Student: We have a flavin reductase like domain-containing protein as the target, and a nanobody as the binder.

Target sequence: MGMDSQELRRVMGHFATGVTVVTTRDKDGNPSGLTVNAFNSLSINPPLALICIGKAAECYSLFEESGVFAANLLSEEQEELSRRFATKGIEKFAGVKWRKGQNDVPLLDGAIGYIECKIINQYDGGDHTIYIGEIVNATAADDRPLLFFNGRYRRLSRQEE

Starting nanobody: EVQLLESGGGLVQPGGSLRLSCAASGRTISDFNLAWFRQAPGKERELVSEINLGGNTYYADSVKGRFTISRDNSKNTLYLQMNSLKPEDTAVYYCNAFDPFTNIDGMYWGQGTLVTVSS

Co-folded model of the target and the binder:
């Protein structure tokens, strides 16, 4: 039975998430990345995370080629950065402040957290690939996250601060 | 893999109306959150209105009650009905389609259509 793709997207959108920009690089060190909310913690011992990357993403091949990624956990002030990294066919890093992390993975300034990974496994997930990353560095700031729920960017209520 | 083509812009007097259209090709719009953005000269692009997969709509405060967003999945087209136009509405209007599934790397933009509101 084929599930209606519109309905699946609508229903899955009811699982509220944070928003990341997942960054990687090419073999020459040029930065690349895309906006991802399919990020999860996986294991404490060993320390692992996972990401799901669409096979049609512009930077898809770079994950296997470089073997590294960072999840940049976006702050509520970074909605425009999220839209930028979601847009195909543009120079995503032009005018964006970033620095090199472990294994030269790009880290985007202003994020509330950074999870830096080496890829140790990958699994076929239909139209996506699941990458398992061994966490080699992780940091966080005490700031408010960018959220995504029901197809819209959201913010934490100030009352719940 | 999705191409968006806006039409319906032009010169209109204050108080007038325009209807913008955005024809999509390559994929059906039924899988997308759809939006209109605009950019006035020297200003940043701003969200004007959007309609999600469930049919819920959003409007910027500056256009509430004057603009109406709608979609026609059978014609693969997004619309913006703009009434009671003001000089402040002068901008290039962009159609935006956004696939909200797991990777938010499916955002597409049209080339824009110019709306000029001038007496």
């Amino acid at each position: 039975m084929g599930m209606d793709s519109q309905e699946l997207r609508r229903v899955m959108g009811h699982f509220a998430t944070g928003v990341t920009v997942v960054t990687t690089r090419d073999k020459d060190g040029n930065p690349s990345g895309l906006t991802v909310n399919a990020f999860n913690s996986l294991s404490i011992n060993p320390p692992l995370a996972l990401i799901c990357i669409g096979k049609a993403a512009e930077c898809y091949s770079l994950f296997e080629e470089s073997g590294v990624f960072a999840a940049n956990l976006l702050s509520e002030e970074q909605e425009e950065l999220s839209r930028r990294f979601a847009t195909k066919g543009i120079e995503k890093f032009a005018g964006v402040k970033w620095r090199k992390g472990q294994n030269d993975v790009p880290l985007l300034d202003g994020a509330i957290g950074y999870i830096e990974c080496k890829i140790i496994n990958q699994y076929d997930g239909g139209d996506h690939t699941i990458y398992i990353g061994e966490i080699v560095n992780a940091t966080a700031a005490d700031d408010r996250p960018l959220l995504f729920f029901n197809g819209r960017y959201r913010r934490l209520s100030r009352q719940e601060e | 893999e999705v191409q968006l083509l806006e039409s319906g812009g032009g010169l209109v007097q204050p108080g007038g109306s325009l209807r913008l259209s955005c024809a999509a090709s390559g994929r059906t719009i039924s899988d997308f959150n759809l939006a209109w953005f605009r950019q006035a000269p020297g200003k940043e692009r701003e969200l004007v209105s959007e309609i999600n997969l469930g049919g819920n709509t959003y409007y910027a405060d500056s256009v509430k009650g004057r603009f109406t967003i709608s979609r026609d999945n059978s014609k693969n087209t997004l619309y913006l009905q703009m009434n009671s136009l003001k000089p402040e509405d002068t901008a290039v209007y962009y159609c935006n389609a956004f696939d909200p599934f797991t990777n938010i790397d499916g955002m597409y933009w049209g080339q824009g259509t110019l709306v000029t509101v001038s007496s």

Where do they meet?

Tutor: The site spans target helices carrying Arg9 and Ala86, strands carrying Thr35, His128, Phe148 and Arg152, and nearby loops. The nanobody reaches it with all three CDR loops and some framework residues. Numbering runs sequentially along each chain, without an antibody scheme. All structures and outcomes here are computed predictions, not measurements.

Student: The first variant combines Asp31→Lys in CDR1 and Glu50→Lys in CDR2. What do the original residues do?

Tutor: Asp31 hydrogen-bonds to the target's Ser5 and forms a salt bridge with Arg9, while Glu50 pairs with Arg152. The variant ranks far lower than the start, and the model cannot place it reliably. Lysines facing arginines probably turn attraction into repulsion, though we cannot separate the two substitutions. Neither is kept.

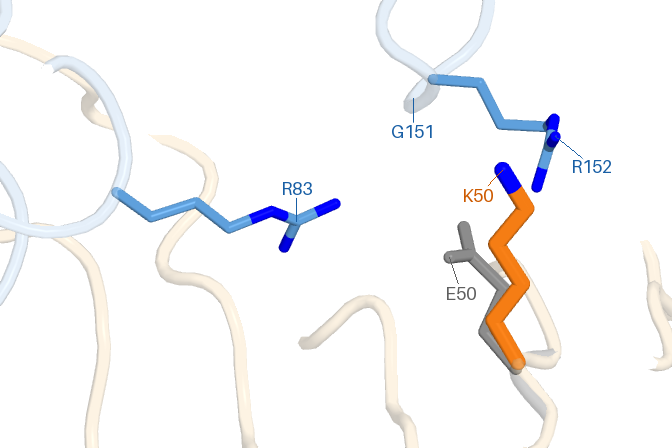
Glu50→Lys, overlaid on the earlier pose near target Arg83, Gly151 and Arg152, with the old side chain gray, the new one orange and target residues blue. Here and below, any dashes link polar atoms that lie close in one sampled model; only those that persist from model to model count as bonds in the text.

Student: What about Asn103→Ile, in CDR3?

Tutor: Asn103 hydrogen-bonds to the target's His128 and the backbone of Cys52 and Gly54, and rests against Ile53. The substitution is predicted to destabilize the complex, so it is dropped. Isoleucine lies instead against target Thr35, Asn37 and Phe148, while the binder's Thr102 and Ile104 lose backbone hydrogen bonds to Ala38 and Thr35. Without a polar group here, the loop seems to shift.

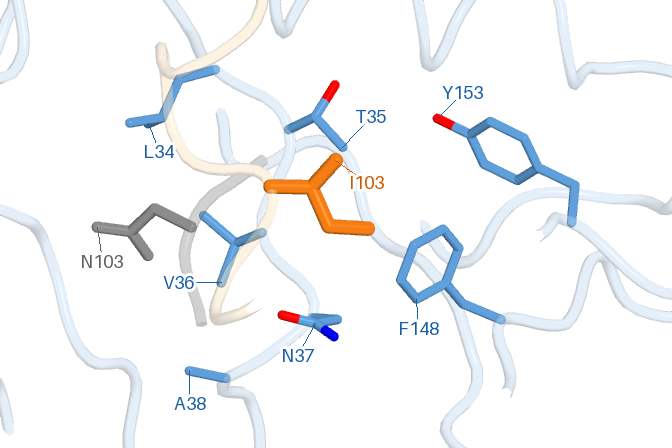
Asn103→Ile, shown with target residues including Thr35, Asn37, Ala38 and Phe148.

Student: And Asn103→Leu, replacing the same hydrogen-bonding residue?

Tutor: Predicted affinity decreases again, and Asn103 stays. Leucine finds the same target residues as isoleucine, plus Val19, and the same neighboring backbone bonds disappear. Two differently shaped hydrocarbons behaving alike suggests that their new packing cannot repay the lost hydrogen bonds.

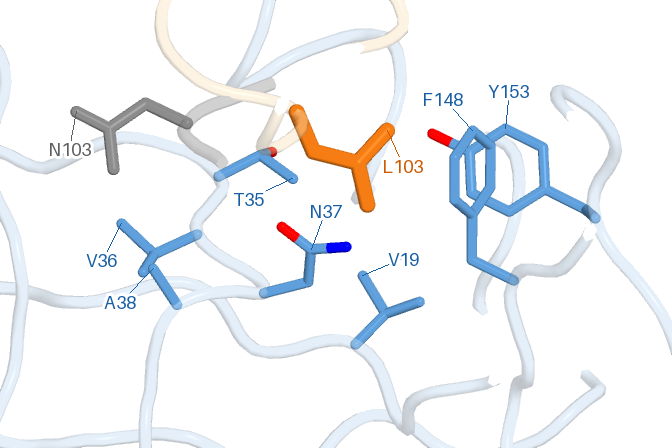
Asn103→Leu, with target Val19, Thr35, Asn37 and Phe148 among the residues drawn.

Student: How does Gly106→Ala fare?

Tutor: Gly106, also in CDR3, only grazes the target's Ala86. The ranking is essentially unchanged. Alanine makes the same faint contact, so there appears to be room for a methyl group but little for it to do. Glycine is retained.

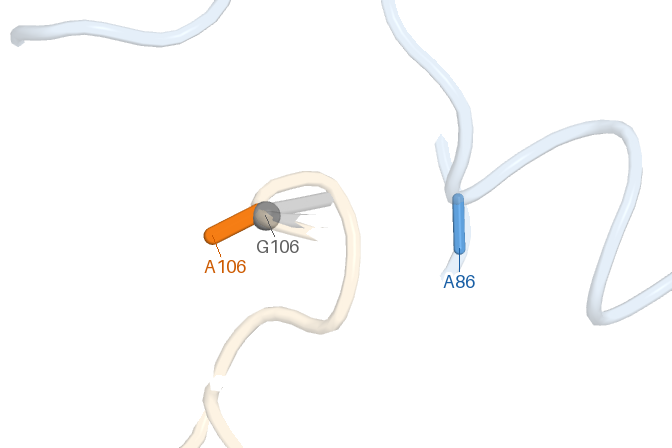
Gly106→Ala beside target Ala86.

Student: Next door is Met107→Val. What does the methionine touch?

Tutor: It lies against the target's Arg83 and Ala86, and its backbone hydrogen-bonds to that of Ala86. Valine brings a predicted loss and is not kept. It preserves the Ala86 contacts but no longer reaches Arg83, and the binder's Ile104 comes away from target Asn37 and Phe148. Branching close to the backbone may disturb how the loop sits.

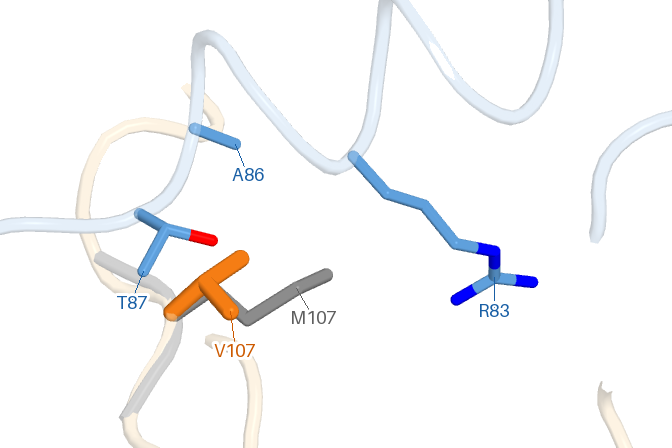
Met107→Val near target Arg83, Ala86 and Thr87.

Student: What happens with Leu53→Arg and Tyr108→Leu together?

Tutor: Leu53, in CDR2, rests on the target's Arg9 and Arg10, with a backbone hydrogen bond to Gln6. Tyr108, in CDR3, just brushes Lys88. The pair is predicted to impair binding severely, and both are discarded. Arg53 touches only Gln6, Leu108 has no lasting contact, and the binder's Asp31 loses its salt bridge to Arg9. Added positive charge near target arginines is a plausible cause, but Leu108 may contribute.

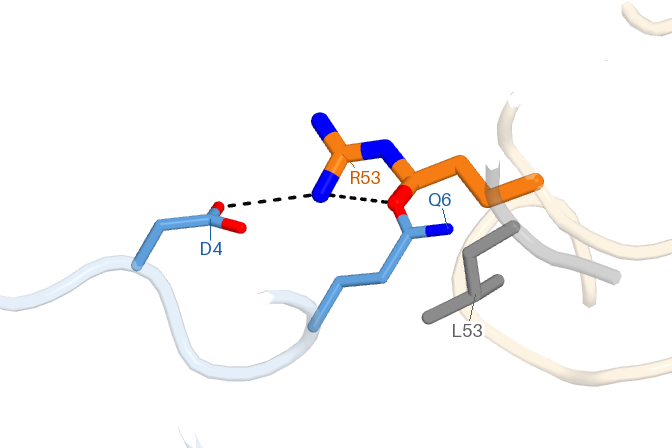
Leu53→Arg near target Asp4 and Gln6, with the old binder overlaid on the new pose.

Student: Back at the methionine that contacts target Arg83 and Ala86, what does Met107→Ser do?

Tutor: It ranks about level with the start, so methionine stays. Serine keeps the packing and backbone bond with Ala86 and gives up Arg83.

Valine also gives up Arg83, so that contact alone is unlikely to explain its lower rank. With serine, the binder's Ile104 holds its contacts, which fits the idea that valine's branched shape is the trouble.

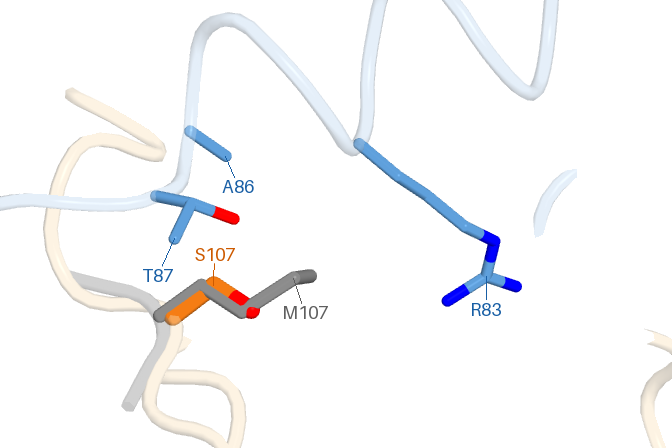
Met107→Ser with target Arg83, Ala86 and Thr87.

Student: Then Asn103→Thr, again replacing the residue that bonds to target Cys52, Gly54 and His128?

Tutor: This is predicted to improve binding, and it becomes the best design so far. Threonine sits against Cys52 and His128, hydrogen-bonds to His128, and makes a backbone-to-backbone bond with Gly54. It probably suits the spot because it is compact and offers a hydroxyl along with some packing surface, whereas isoleucine and leucine have no polar group.

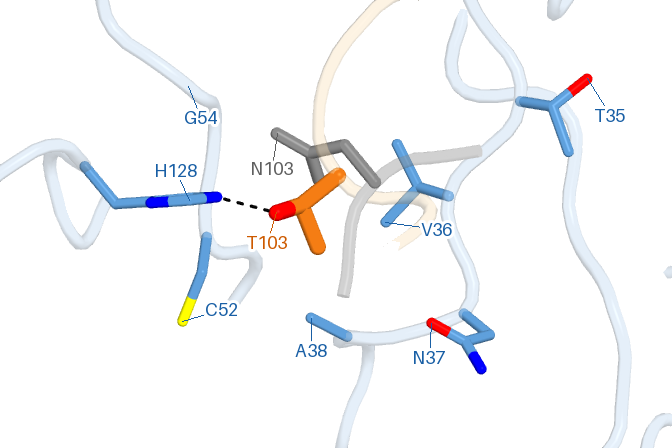
Asn103→Thr among target residues including Cys52, Gly54 and His128.

Student: With Thr103 carried forward, what about Asp31→Gly plus Asp105→Tyr?

Tutor: Asp31 engages the target's Ser5 and Arg9. In this design Asp105, in CDR3, forms a salt bridge with target Lys92, touches Lys88 and hydrogen-bonds to the backbone of Glu58, despite their like charges. The variant shows a large predicted loss and is set aside. Gly31 scarcely reaches Arg9, Tyr105 lies on Gly54 and Lys88, and the binder's Leu53 lets go of Gln6. Removing salt bridges in separate regions probably costs a lot, though each substitution's share is unknown.

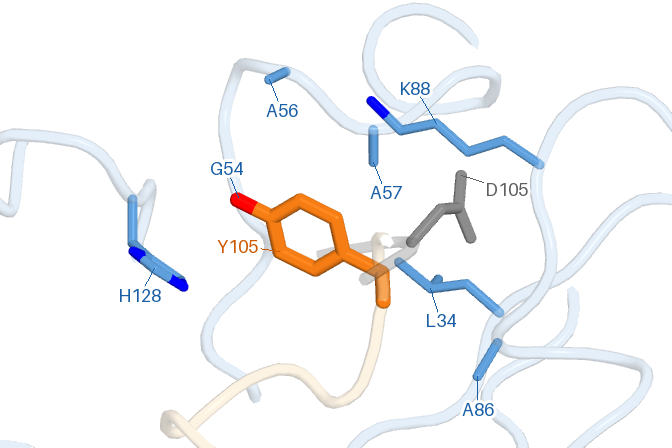
Asp105→Tyr, with target Leu34, Gly54 and Lys88 among the surrounding residues.

Student: How about Ile104→Leu?

Tutor: In the Thr103 design, Ile104 packs only against the target's Gly54. Predicted affinity stays about the same, so the substitution is not adopted. Leucine contacts target Thr35, Asn37 and Phe148, while the binder's Leu53 loses its packing on Gln6. The contacts do not clearly explain why this new packing brings no gain.

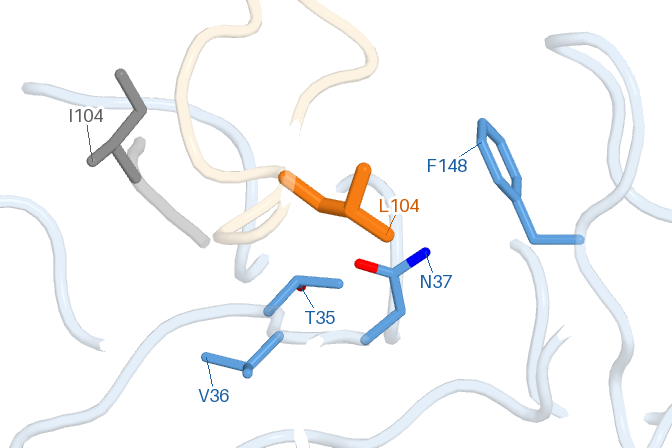
Ile104→Leu near target Thr35, Val36, Asn37 and Phe148, with the old binder overlaid on the new pose.

Student: And the binder's Gly54→Ser together with Asp99→Tyr?

Tutor: Gly54, in CDR2, is barely in contact with the target's Arg10, and Asp99, in CDR3, forms a salt bridge with Arg9. This variant ranks far below the best design so far, and neither change survives. Ser54 only skims Arg10 and Asn150. Tyr99 lies against Arg9 but cannot pair with its charge, and the binder's Asp31, Leu53 and Phe101 lose contacts with Ser5, Arg10 and His128, respectively. I suspect the missing salt bridge, although serine could also constrain CDR2.

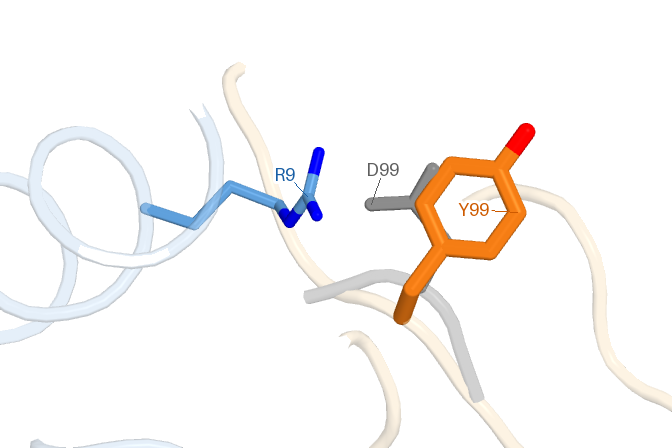
Asp99→Tyr beside target Arg9.

Student: What does Asp105→Asn do on its own?

Tutor: It swaps the carboxylate that engages target Lys92, Lys88 and the Glu58 backbone for an amide of similar size. The complex is predicted to be less stable, so aspartate remains. Asn105 loses those contacts and merely grazes Ala86. Since the shape hardly changes, negative charge near the lysines is probably what matters, which also fits the variant containing Tyr105.

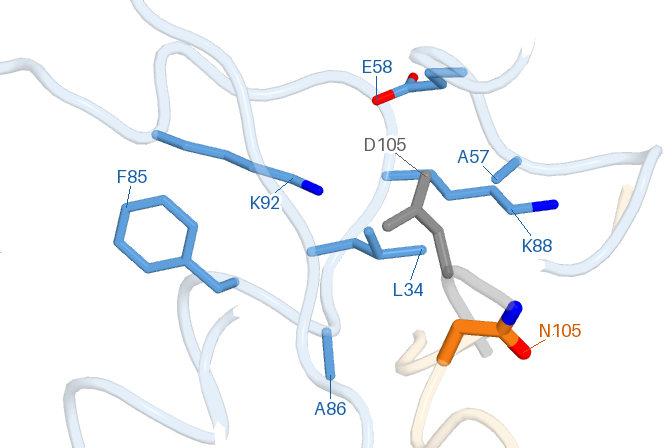
Asp105→Asn with target residues including Glu58, Ala86, Lys88 and Lys92.

Student: What about Phe98→His with Thr103→Leu, both in CDR3?

Tutor: Phe98 packs against the target's Phe148, and Thr103 engages Cys52, Gly54 and His128. Predicted affinity decreases sharply, no dependable pose emerges, and both are rejected. Leucine at 103 already ranks below asparagine in the starting design, and a more polar histidine may weaken the aromatic packing. Without a pose, these remain guesses.

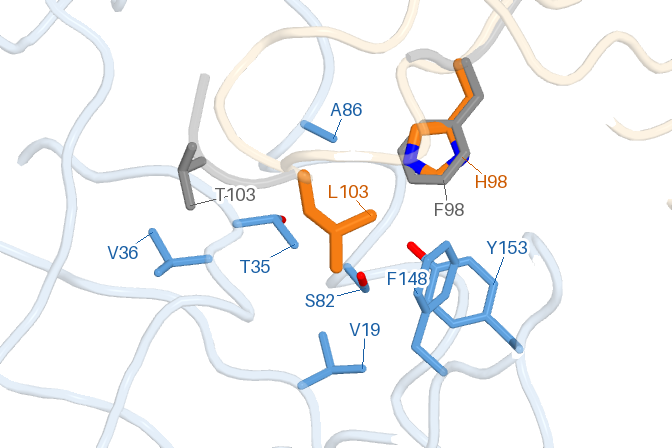
Phe98→His and Thr103→Leu, overlaid on the earlier pose near target Val19, Thr35, Ala86, Phe148 and Tyr153.

Student: And Pro100→Ser combined with Ile104→Leu?

Tutor: Pro100, in CDR3, lies against the target's Arg9 and Phe148, while Ile104 touches Gly54. The combination ranks higher and is carried forward as the best design so far. Ser100 keeps the Phe148 contact. Leu104 nestles against Val19, Thr35, Asn37 and Phe148 and forms a backbone hydrogen bond with Thr35. The binder's Phe98 also gains target Tyr153, although some contacts go, including Asn33's hydrogen bond to Gly151.

Leu104 alone makes no clear difference, so the predicted gain seems to need Ser100, by itself or in partnership. Removing proline's ring may let the loop settle more closely.

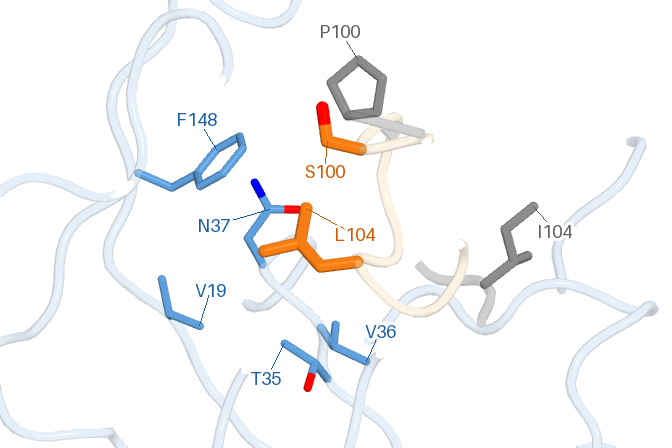
Ile104→Leu and Pro100→Ser near target Val19, Thr35, Asn37 and Phe148, with the old binder overlaid on the new pose.

Student: What does Asn52→His do to that design?

Tutor: Asn52, in CDR2, hydrogen-bonds to the backbone of the target's Asn150. Histidine is predicted to impair binding and is left out. It leans on Arg152 instead, and the binder's Asn33, Leu53 and Phe98 lose their contact with Gly151, bond to Gln6 and packing on Tyr153, respectively. The larger ring probably cannot reproduce the amide's geometry.

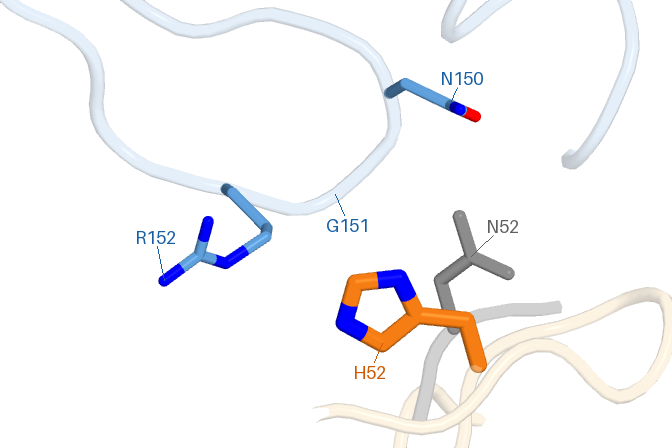
Asn52→His beside target Asn150, Gly151 and Arg152.

Student: Which design comes out best overall?

Tutor: The one carrying Pro100→Ser, Asn103→Thr and Ile104→Leu. It ranks far higher than the start, and its interface is predicted with confidence.

Final nanobody: EVQLLESGGGLVQPGGSLRLSCAASGRTISDFNLAWFRQAPGKERELVSEINLGGNTYYADSVKGRFTISRDNSKNTLYLQMNSLKPEDTAVYYCNAFDSFTTLDGMYWGQGTLVTVSS

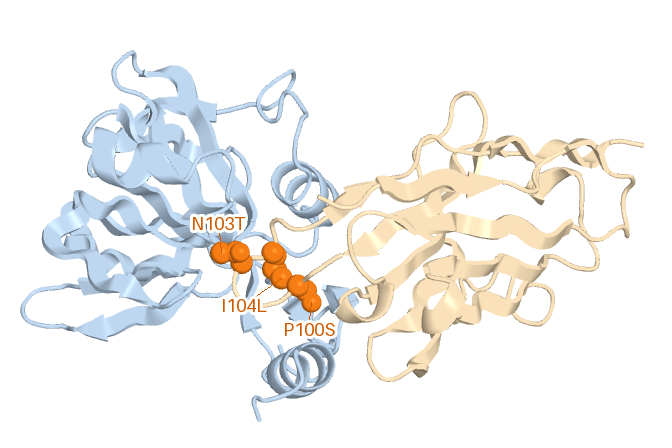
The whole final complex, with the target pale blue, the binder pale orange and side chains that differ from the start as orange spheres.

Student: So what does this target want from a binder?

Tutor: The predictions favor acidic residues facing its basic ones: binder Asp31 and Asp99 at Arg9, Glu50 at Arg152, and Asp105 in the region of Lys88 and Lys92. Only Asp105 is changed in isolation, and in the final model it just packs on Leu34, so its salt bridge depends on the pose.

In CDR3, they favor a compact polar residue at 103, and serine at 100 paired with leucine at 104. Thr103 ends up packing on target Val36 and Ile53, so its size may matter as well as its hydroxyl. Binder Phe98 and Leu104 provide hydrophobic packing around target Phe148, while Asn52 bonds to the Asn150 backbone. Backbone bonds from binder positions 102, 104 and 107 help seat the loop, with alanine tolerated at 106 and serine at 107.

They disfavor removing the acids, adding positive charge near the target's arginines, and placing isoleucine or leucine at 103, valine at 107 or histidine at 52.